Sequence changes in a minibinder against a Clostridiaceae tetratricopeptide repeat protein

The target was a tetratricopeptide repeat protein from Clostridiaceae, possibly a single domain of it. Its binding site was a largely helical surface, with hydrophobic side chains bordered by charged ones and an adjoining loop. All structures and outcomes here were inferred from computational prediction, not measured.

Target sequence: MRFEQDYIKRVIDSIGKMCVAIVTSKNAIESNIEDNNYDMKISEDDLLEIMVKKYVDQGNINEAENIIFEAIKIHKTKKSYEIALDFYKHINDYSDEKLKELNFSREEIVDGLNEIKNTFR

Starting minibinder, 89 residues: SDEVMVDFLDILFGDFANTLKKILPGESKEDIEKKAERMKEAARKKIEAEIAAMEKATGPLTRRQRARAYYRLLLQVLRLRKARVRALQ

The two are predicted to dock like this:
């Protein structure tokens, strides 16, 4: 855990330094930067939604389920709840044969939905 | 090797470049895009190195463990990018 956190900190610091180098190259920082929110378009829930969709498109629904629960543990939001429900609704439309081929089952769909429901009580 | 991670980094750094073009209108668009591309590649290499270090320490990750690790690392890249943009505003 702490070994993992140390590596994550180093990656983030490297990216931060490169971002600073881009921005500090001009006077535009002083004249054109407003106190208004120039928020990035991509949110944390958008990251989750994009990754879930891509894993599902690949047939990697176990991976998709795993990152859904990871995301809910880290940032439990209304959107993450909706993403989880949409995921289970989507794969529930698969045949029993397709679910089995993907190493999944109807029981796991029921269990997952129950866990989501209990988490968001 | 992980298409999901690469595809998300393309989206993230494309969005970052577009944001910088709006707040730094005097900068060459080509220069901003070039810098964003270099940062994207650096982020990709750092994430892959982190995964390799985890595997060296713990043995091979399962596909589920790799997906979780990629998600956590990409989330931190997203959080850092947001913090840097706000600091520049």
């Amino acid at each position: 855990m702490r070994f993992e956190q140390d590596y994550i900190k180093r990656v983030i610091d490297s990216i931060g330094k490169m971002c600073v180098a881009i921005v500090t190259s001009k006077n535009a920082i002083e004249s054109n930067i407003e106190d208004n929110n120039y928020d990035m378009k991509i949110s944390e829930d958008d990251l989750l939604e994009i990754m879930v969709k891509k894993y599902v498109d690949q047939g990697n629904i176990n991976e998709a389920e795993n990152i859904i629960f990871e995301a809910i543990k880290i940032h439990k939001t209304k959107k993450s709840y909706e993403i989880a429900l949409d995921f289970y609704k989507h794969i529930n439309d698969y045949s029993d044969e397709k679910l089995k081929e993907l190493n999944f089952s109807r029981e796991e769909i029921v269990d997952g939905l129950n866990e989501i429901k209990n988490t968001f009580r | 090797s992980d298409e999901v991670m690469v595809d998300f980094l393309d989206i993230l750094f494309g969005d970052f470049a577009n944001t910088l073009k709006k707040i730094l209108p005097g900068e060459s668009k080509e220069d901003i895009e070039k810098k964003a591309e270099r940062m994207k590649e650096a982020a990709r290499k750092k994430i892959e190195a982190e995964i390799a270090a985890m595997e060296k320490a713990t043995g091979p990750l399962t596909r589920r463990q790799r997906a979780r690790a990629y998600y956590r690392l990409l989330l931190q890249v997203l959080r850092l990018r947001k913090a840097r943009v706000r600091a520049l505003q």

In the starting model, binder helices 1 and 3 covered the target's Leu47 and Met51 and the loop carrying its Met40 and Ile42. Salt bridges to target Glu44, Lys54, Glu63 and Glu70 ringed this patch. Each round altered the current lead, meaning the best design so far, and was compared with it.

Round 1 made the change Arg84Ile in helix 3, where the arginine had no consistent contact with the target. Predicted affinity was much higher, and the variant became the current lead. The isoleucine rested against target Val20, while binder Asp15 and Arg81 gained hydrogen bonds to the backbone of target Ile42. A branched hydrocarbon probably suited this nonpolar surface better than a long, charged side chain.

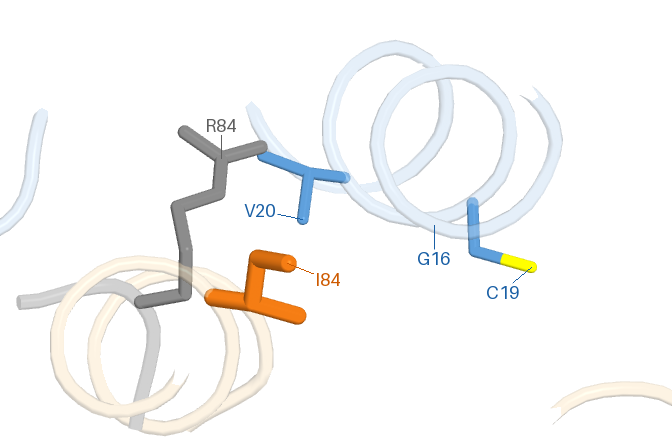
Arg84Ile beside target Gly16, Cys19 and Val20, with the old side chain gray, the new one orange and target residues blue. Only one of the repeated predictions is pictured each time, with dashes for its possible hydrogen bonds; the text follows the consensus of the predictions, so the two can differ.

Round 2 tested Val77Leu in helix 3, at a valine that only grazed target Ile12. The variant came out behind in the prediction and was dropped. Leucine found no stable partner, although binder Arg86 gained a hydrogen bond to target Tyr38. These contacts did not clearly explain the decline.

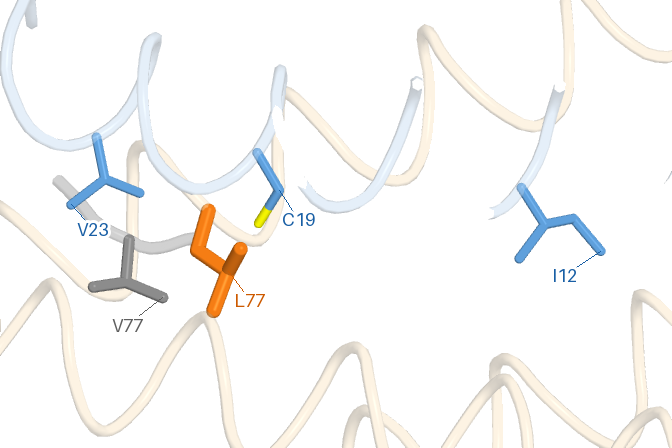
Val77Leu with target Ile12, Cys19 and Val23.

Round 3 introduced Asp7Thr in helix 1, replacing an aspartate that lay against target Lys54 and formed a salt bridge with it. The change was predicted to be very damaging. Threonine hardly reached the lysine and had no charge to offer it, which suggested that this ion pair mattered.

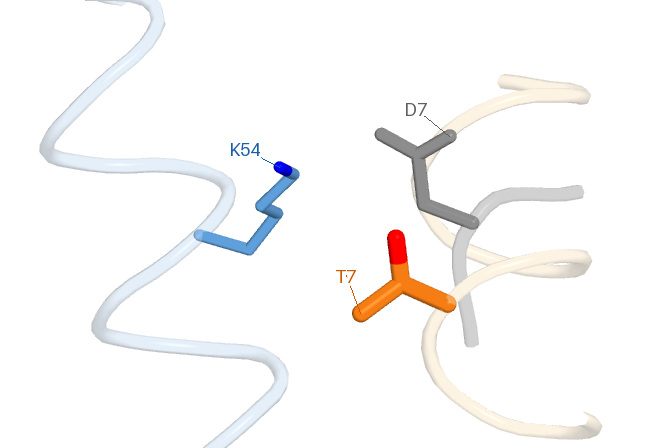
Asp7Thr and target Lys54.

In round 4, Asp15Met replaced a helix 1 aspartate that hydrogen bonded to the backbone of target Lys41 and Ile42. It scored far below the current lead. Methionine still touched Ile42 but made neither bond, and binder Ile11 and Arg81 also lost their contacts with that residue. The target's exposed loop backbone apparently needed a polar partner.

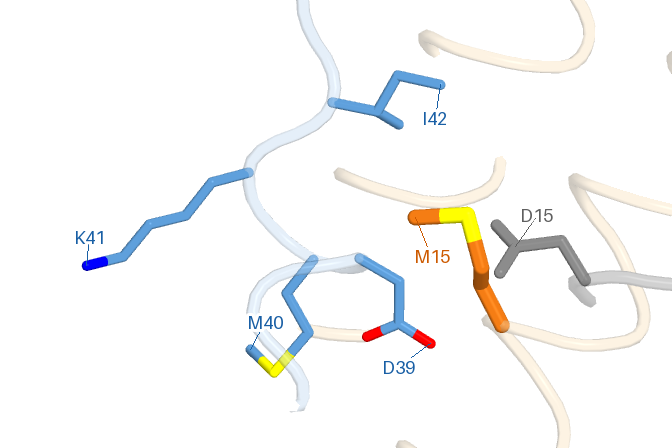
Asp15Met at the target loop from Asp39 to Ile42.

Round 5 tried Arg68Asn in helix 3. The arginine contacted target Asn66 and Glu70, with a hydrogen bond to the former. Predicted affinity was about the same, and the current lead stayed. Asparagine kept both neighbors without the hydrogen bond, so that bond and the positive charge seemed dispensable.

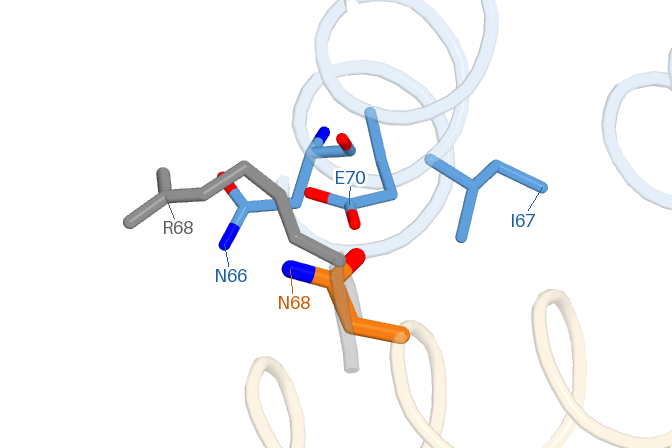
Arg68Asn with target Asn66, Ile67 and Glu70.

Round 6 examined Leu74Phe, at a helix 3 leucine seated on target Leu47 and Met51. The variant underperformed by a wide margin in silico. Phenylalanine met the same pair, but helix 1 contacts were rearranged: binder Val4 lost target Met51, and binder Phe8 and Asp15 lost interactions with target Ile42. The ring may have been too bulky for the middle of the interface.

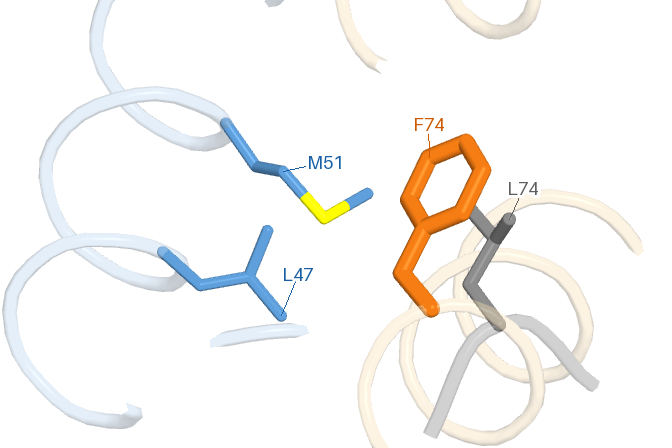
Leu74Phe against target Leu47 and Met51.

Round 7 made Ile23Ser in helix 1, where the isoleucine had no persistent target contact in the current lead. Predicted affinity was much lower. Serine had no partner either, while binder Asp15 lost its bond to target Ile42 and binder Lys82 left target Met40. The effect looked indirect, perhaps because isoleucine helped hold the binder's helices in place.

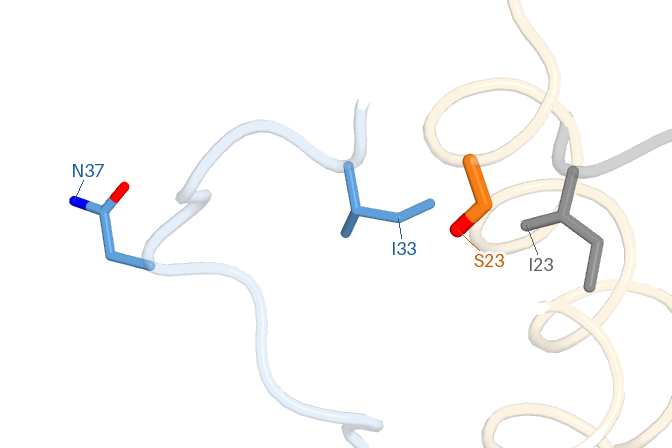
Ile23Ser with target Ile33 and Asn37.

Round 8 combined Lys22Asn/Tyr71Ile/Leu75Asn. Lys22, in helix 1, touched target Asp39. In helix 3, Tyr71 sat among target Leu47, Leu48, Met51, Ile67, Ala71 and Ile74 and hydrogen bonded to target His75, while Leu75 met target Glu44, Leu47 and Ile74. The variant came out far behind, and the prediction could not place it reliably on the target. Removing a buried ring and making its neighbor polar plausibly disrupted the hydrophobic center, but no single change could be blamed.

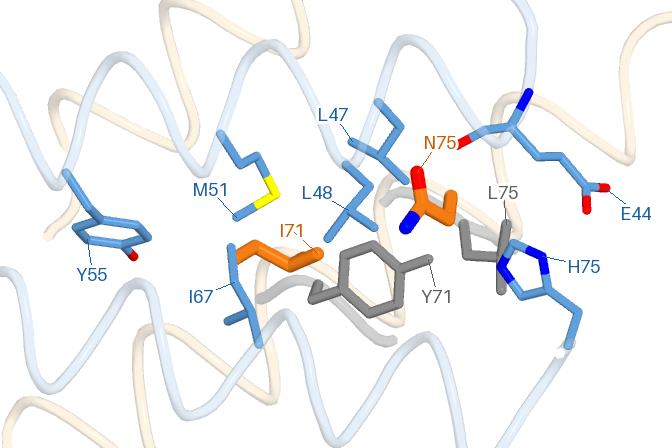
Tyr71Ile and Leu75Asn laid onto the earlier design's pose, near target Glu44, Leu47, Met51, Ile67 and His75.

Round 9 applied Arg64His/Arg79Met/Leu80Pro to helix 3. Arg64 hydrogen bonded to target Asn62, Arg79 formed a salt bridge with target Glu44, and Leu80 touched target Ile12. The set was predicted to be severely damaging, and its binding arrangement was too uncertain to read contacts from. Proline lacks the backbone hydrogen that a helix needs and may have distorted this one, though losing either arginine could also have contributed.

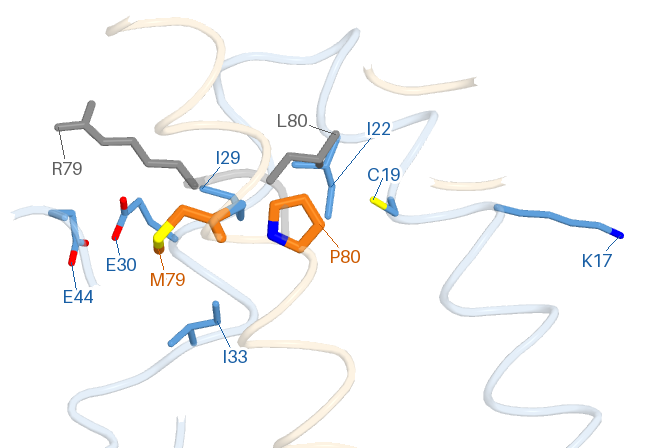
Arg79Met and Leu80Pro with target residues including Cys19, Ile22 and Glu44.

Round 10 tested Asp15Tyr, again at the aspartate bonded to the backbone of target Lys41 and Ile42. It scored far below the current lead. Like methionine, tyrosine touched Ile42 without either hydrogen bond, and binder Ile11 lost contact with that residue. Its hydroxyl probably sat too far out on a large ring to stand in for the short carboxylate.

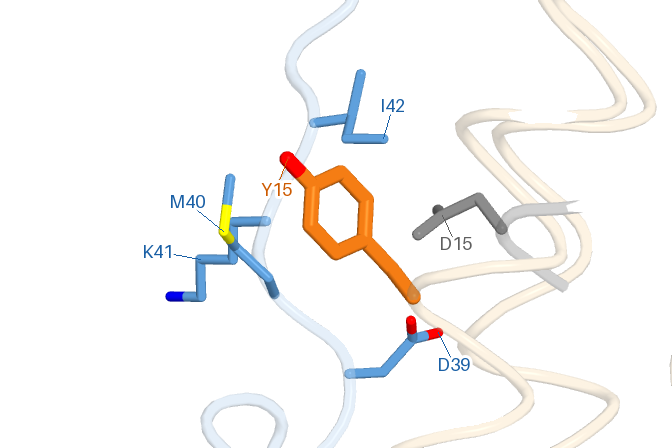
Asp15Tyr with target Asp39, Met40, Lys41 and Ile42.

Round 11 brought together Glu3Lys/Phe8Met/Arg68Val. In helix 1, Glu3 brushed target Gln58, and Phe8 lay on target Ile42, Leu47 and Ile50. Arg68 still met target Asn66 and Glu70. The variant outperformed the current lead in silico and replaced it, adding all three changes to Arg84Ile. Lys3 remained marginal, and Val68 kept the arginine's neighbors without its hydrogen bond. Met8 gave up target Ile42 but extended across Leu47, Ile50, Met51 and Lys54. Flexible methionine may have fitted that target helix more closely, although none of these changes was tested alone.

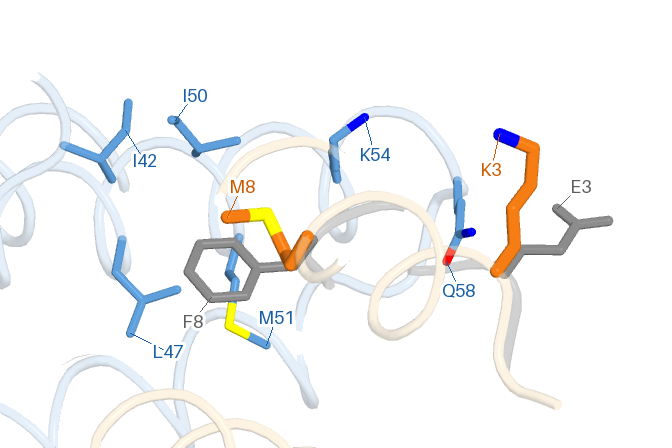
Phe8Met and Glu3Lys with target Ile42, Leu47, Ile50, Met51, Lys54 and Gln58.

Round 12 tried Met8Ile/Lys35Thr/Lys46Gly. Met8 covered target Leu47, Ile50, Met51 and Lys54; in helix 2, Lys35 had no regular partner and Lys46 skimmed target Cys19. The set was predicted to be tolerated, with no clear gain, and was not kept. Ile8 retained methionine's partners, Thr35 reached target Ile12, and Gly46 lay just within reach of target Val23 and Thr24. Position 8 seemed to accept either hydrophobic side chain.

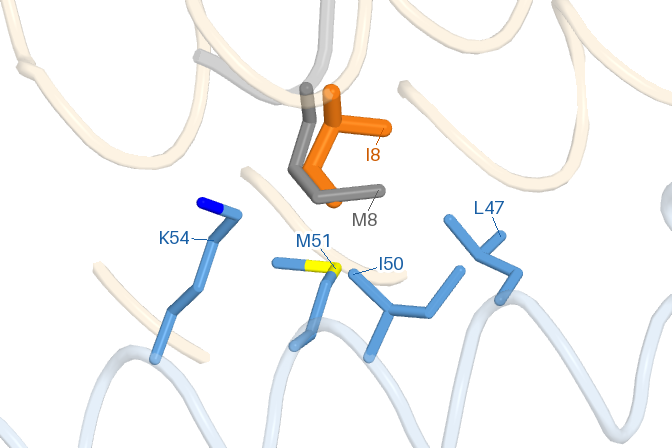
Met8Ile against target Leu47, Ile50, Met51 and Lys54.

Round 13 made Lys46Ala alone, at the helix 2 lysine in faint contact with target Cys19. It came out level in the prediction and was set aside. Alanine settled against target Val20 and Val23, so additional nonpolar contact there evidently did not ensure an advantage.

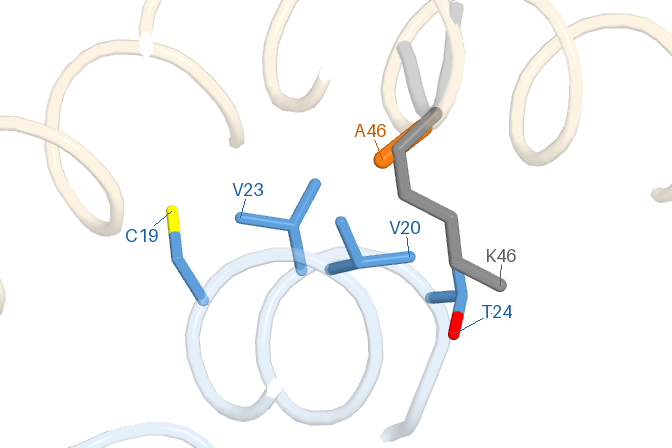
Lys46Ala with target Cys19, Val20, Val23 and Thr24.

Round 14 introduced Arg81Leu in helix 3, where the arginine leaned on target Met40. The change was predicted to be advantageous and was carried forward. Leucine kept that contact and the binder shifted on the target. Binder Leu78 moved from target Ile42 to Met40, and binder Lys82 gained a salt bridge to target Asp39 and a hydrogen bond to the Met40 backbone, while binder Met8 and Thr19 each gave up a contact. Leucine was probably a better match for the nonpolar methionine, though the benefit could also have come from the repositioning.

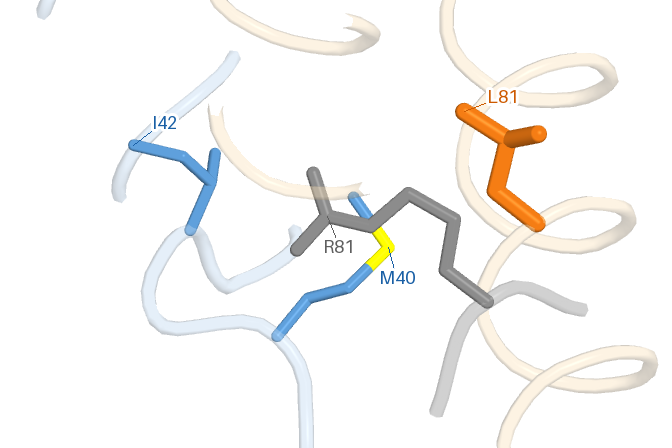
Arg81Leu beside target Met40 and Ile42.

Round 15 combined Arg72Lys/Leu74Val/Gln89Met. In helix 3, Arg72 paired with target Glu70 and Leu74 covered target Leu47 and Met51; the terminal Gln89 touched target Tyr38 and hydrogen bonded to its backbone. Predicted affinity hardly moved, and the current lead was retained. Lys72 preserved the salt bridge, Val74 kept both partners, and Met89 stayed on Tyr38 without the bond. Set against the phenylalanine result, this suggested that position 74 could shrink more easily than grow.

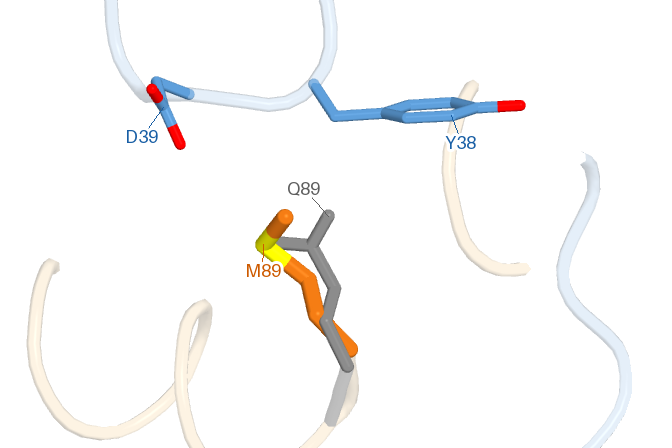
Gln89Met near target Tyr38 and Asp39, with the old binder laid onto the new pose.

Round 16 placed Arg64Phe/Val68Phe/Tyr71Leu along helix 3. Arg64 hydrogen bonded to target Asn62, Val68 touched target Asn66, Ile67 and Glu70, and Tyr71 filled the hollow around target Leu47, Leu48 and Met51. The variant underperformed in silico. Phe64 lacked the hydrogen bond, Phe68 lay on target Glu70 and Ile74, and Leu71 no longer reached Leu47 or Leu48. Binder Arg72 also lost its salt bridge to Glu70. An underfilled hollow and the lost polar contacts were both plausible causes that this round could not separate.

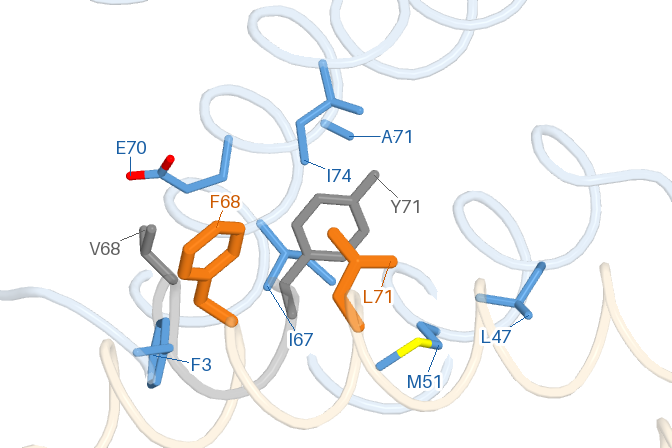
Tyr71Leu and Val68Phe among target residues including Leu47, Met51, Ile67, Glu70 and Ile74.

Round 17 examined Tyr70Phe, at a helix 3 tyrosine on the fringe of target Met51 and Tyr55. The variant scored about even with the current lead and was not adopted. Phenylalanine made the same glancing contacts, implying that the hydroxyl added little.

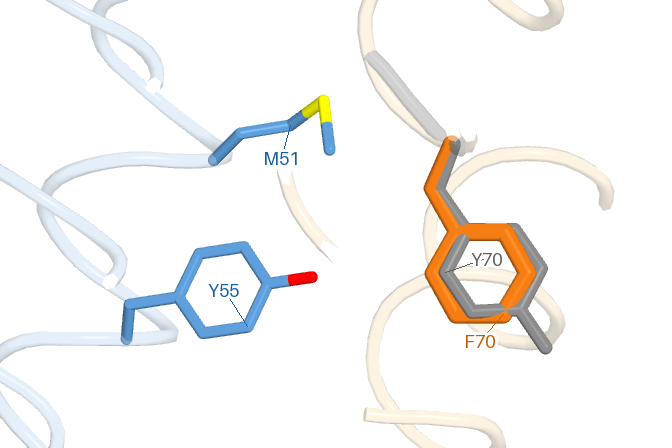
Tyr70Phe near target Met51 and Tyr55.

Round 18 tested Ala42Val in helix 2, where the alanine had no lasting contact with the target. The change was predicted to be tolerated but brought no advantage, so it was left out. Valine also stayed clear of the target, which likely explained the lack of effect.

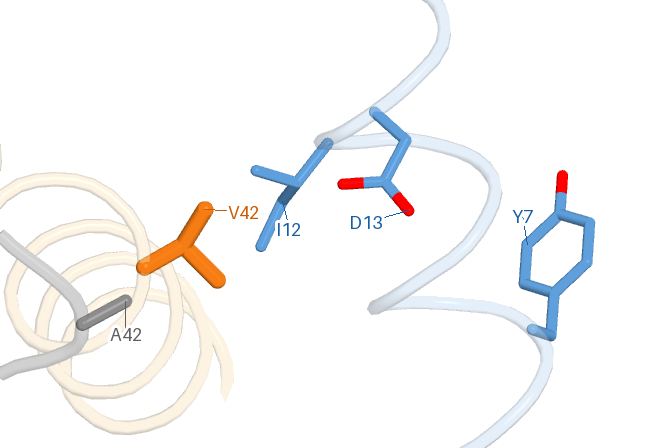
Ala42Val with target Tyr7, Ile12 and Asp13.

Round 19 made Asp15Asn, at the aspartate that lay along target Met40, Lys41 and Ile42 and bonded to the backbone of the latter two. Predicted affinity was essentially unchanged, and aspartate was kept. Asparagine still touched Met40 and Ile42 and held the hydrogen bond to Lys41. Alongside methionine and tyrosine, which were tried on an earlier lead, this suggested that compact size and hydrogen bonding mattered more here than charge.

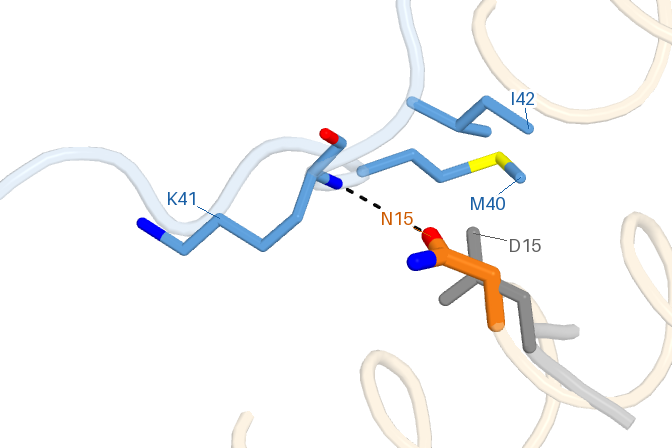
Asp15Asn with target Met40, Lys41 and Ile42.

The best design overall was the round 14 variant, which carried Glu3Lys/Phe8Met/Arg68Val/Arg81Leu/Arg84Ile. It came out far ahead of the start in the prediction, and its interface was modelled with confidence.

Final sequence: SDKVMVDMLDILFGDFANTLKKILPGESKEDIEKKAERMKEAARKKIEAEIAAMEKATGPLTRRQRAVAYYRLLLQVLRLLKAIVRALQ

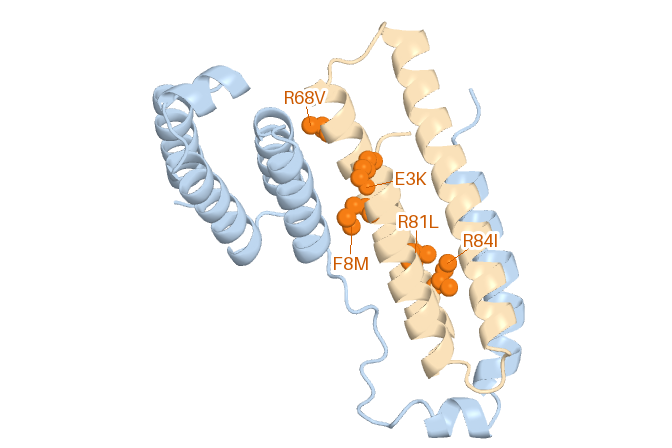
The whole final complex, with the target pale blue, the binder pale orange and side chains that differ from the start as orange spheres.

Taken together, the predictions favored a closely fitted hydrophobic center over target Leu47 and Met51. The binder supplied it with methionine or isoleucine at position 8, leucine or valine at 74, and Tyr71 and Leu75, although the evidence for those last two came only from combined changes. They also favored aliphatic side chains over arginine at binder positions 81 and 84. The best-supported polar features were a short hydrogen-bonding residue at 15, aspartate or asparagine, against the target's loop backbone, and an aspartate at 7 opposite target Lys54. Either arginine or lysine served at 72 beside target Glu70, and binder positions 42, 46, 68 and 70 allowed some variation.

The predictions disfavored large side chains at binder position 15, an aromatic ring at 74, loss of the charge at 7, serine at 23 and leucine at 77. Combinations that replaced Tyr71 or put proline into helix 3 also fell behind.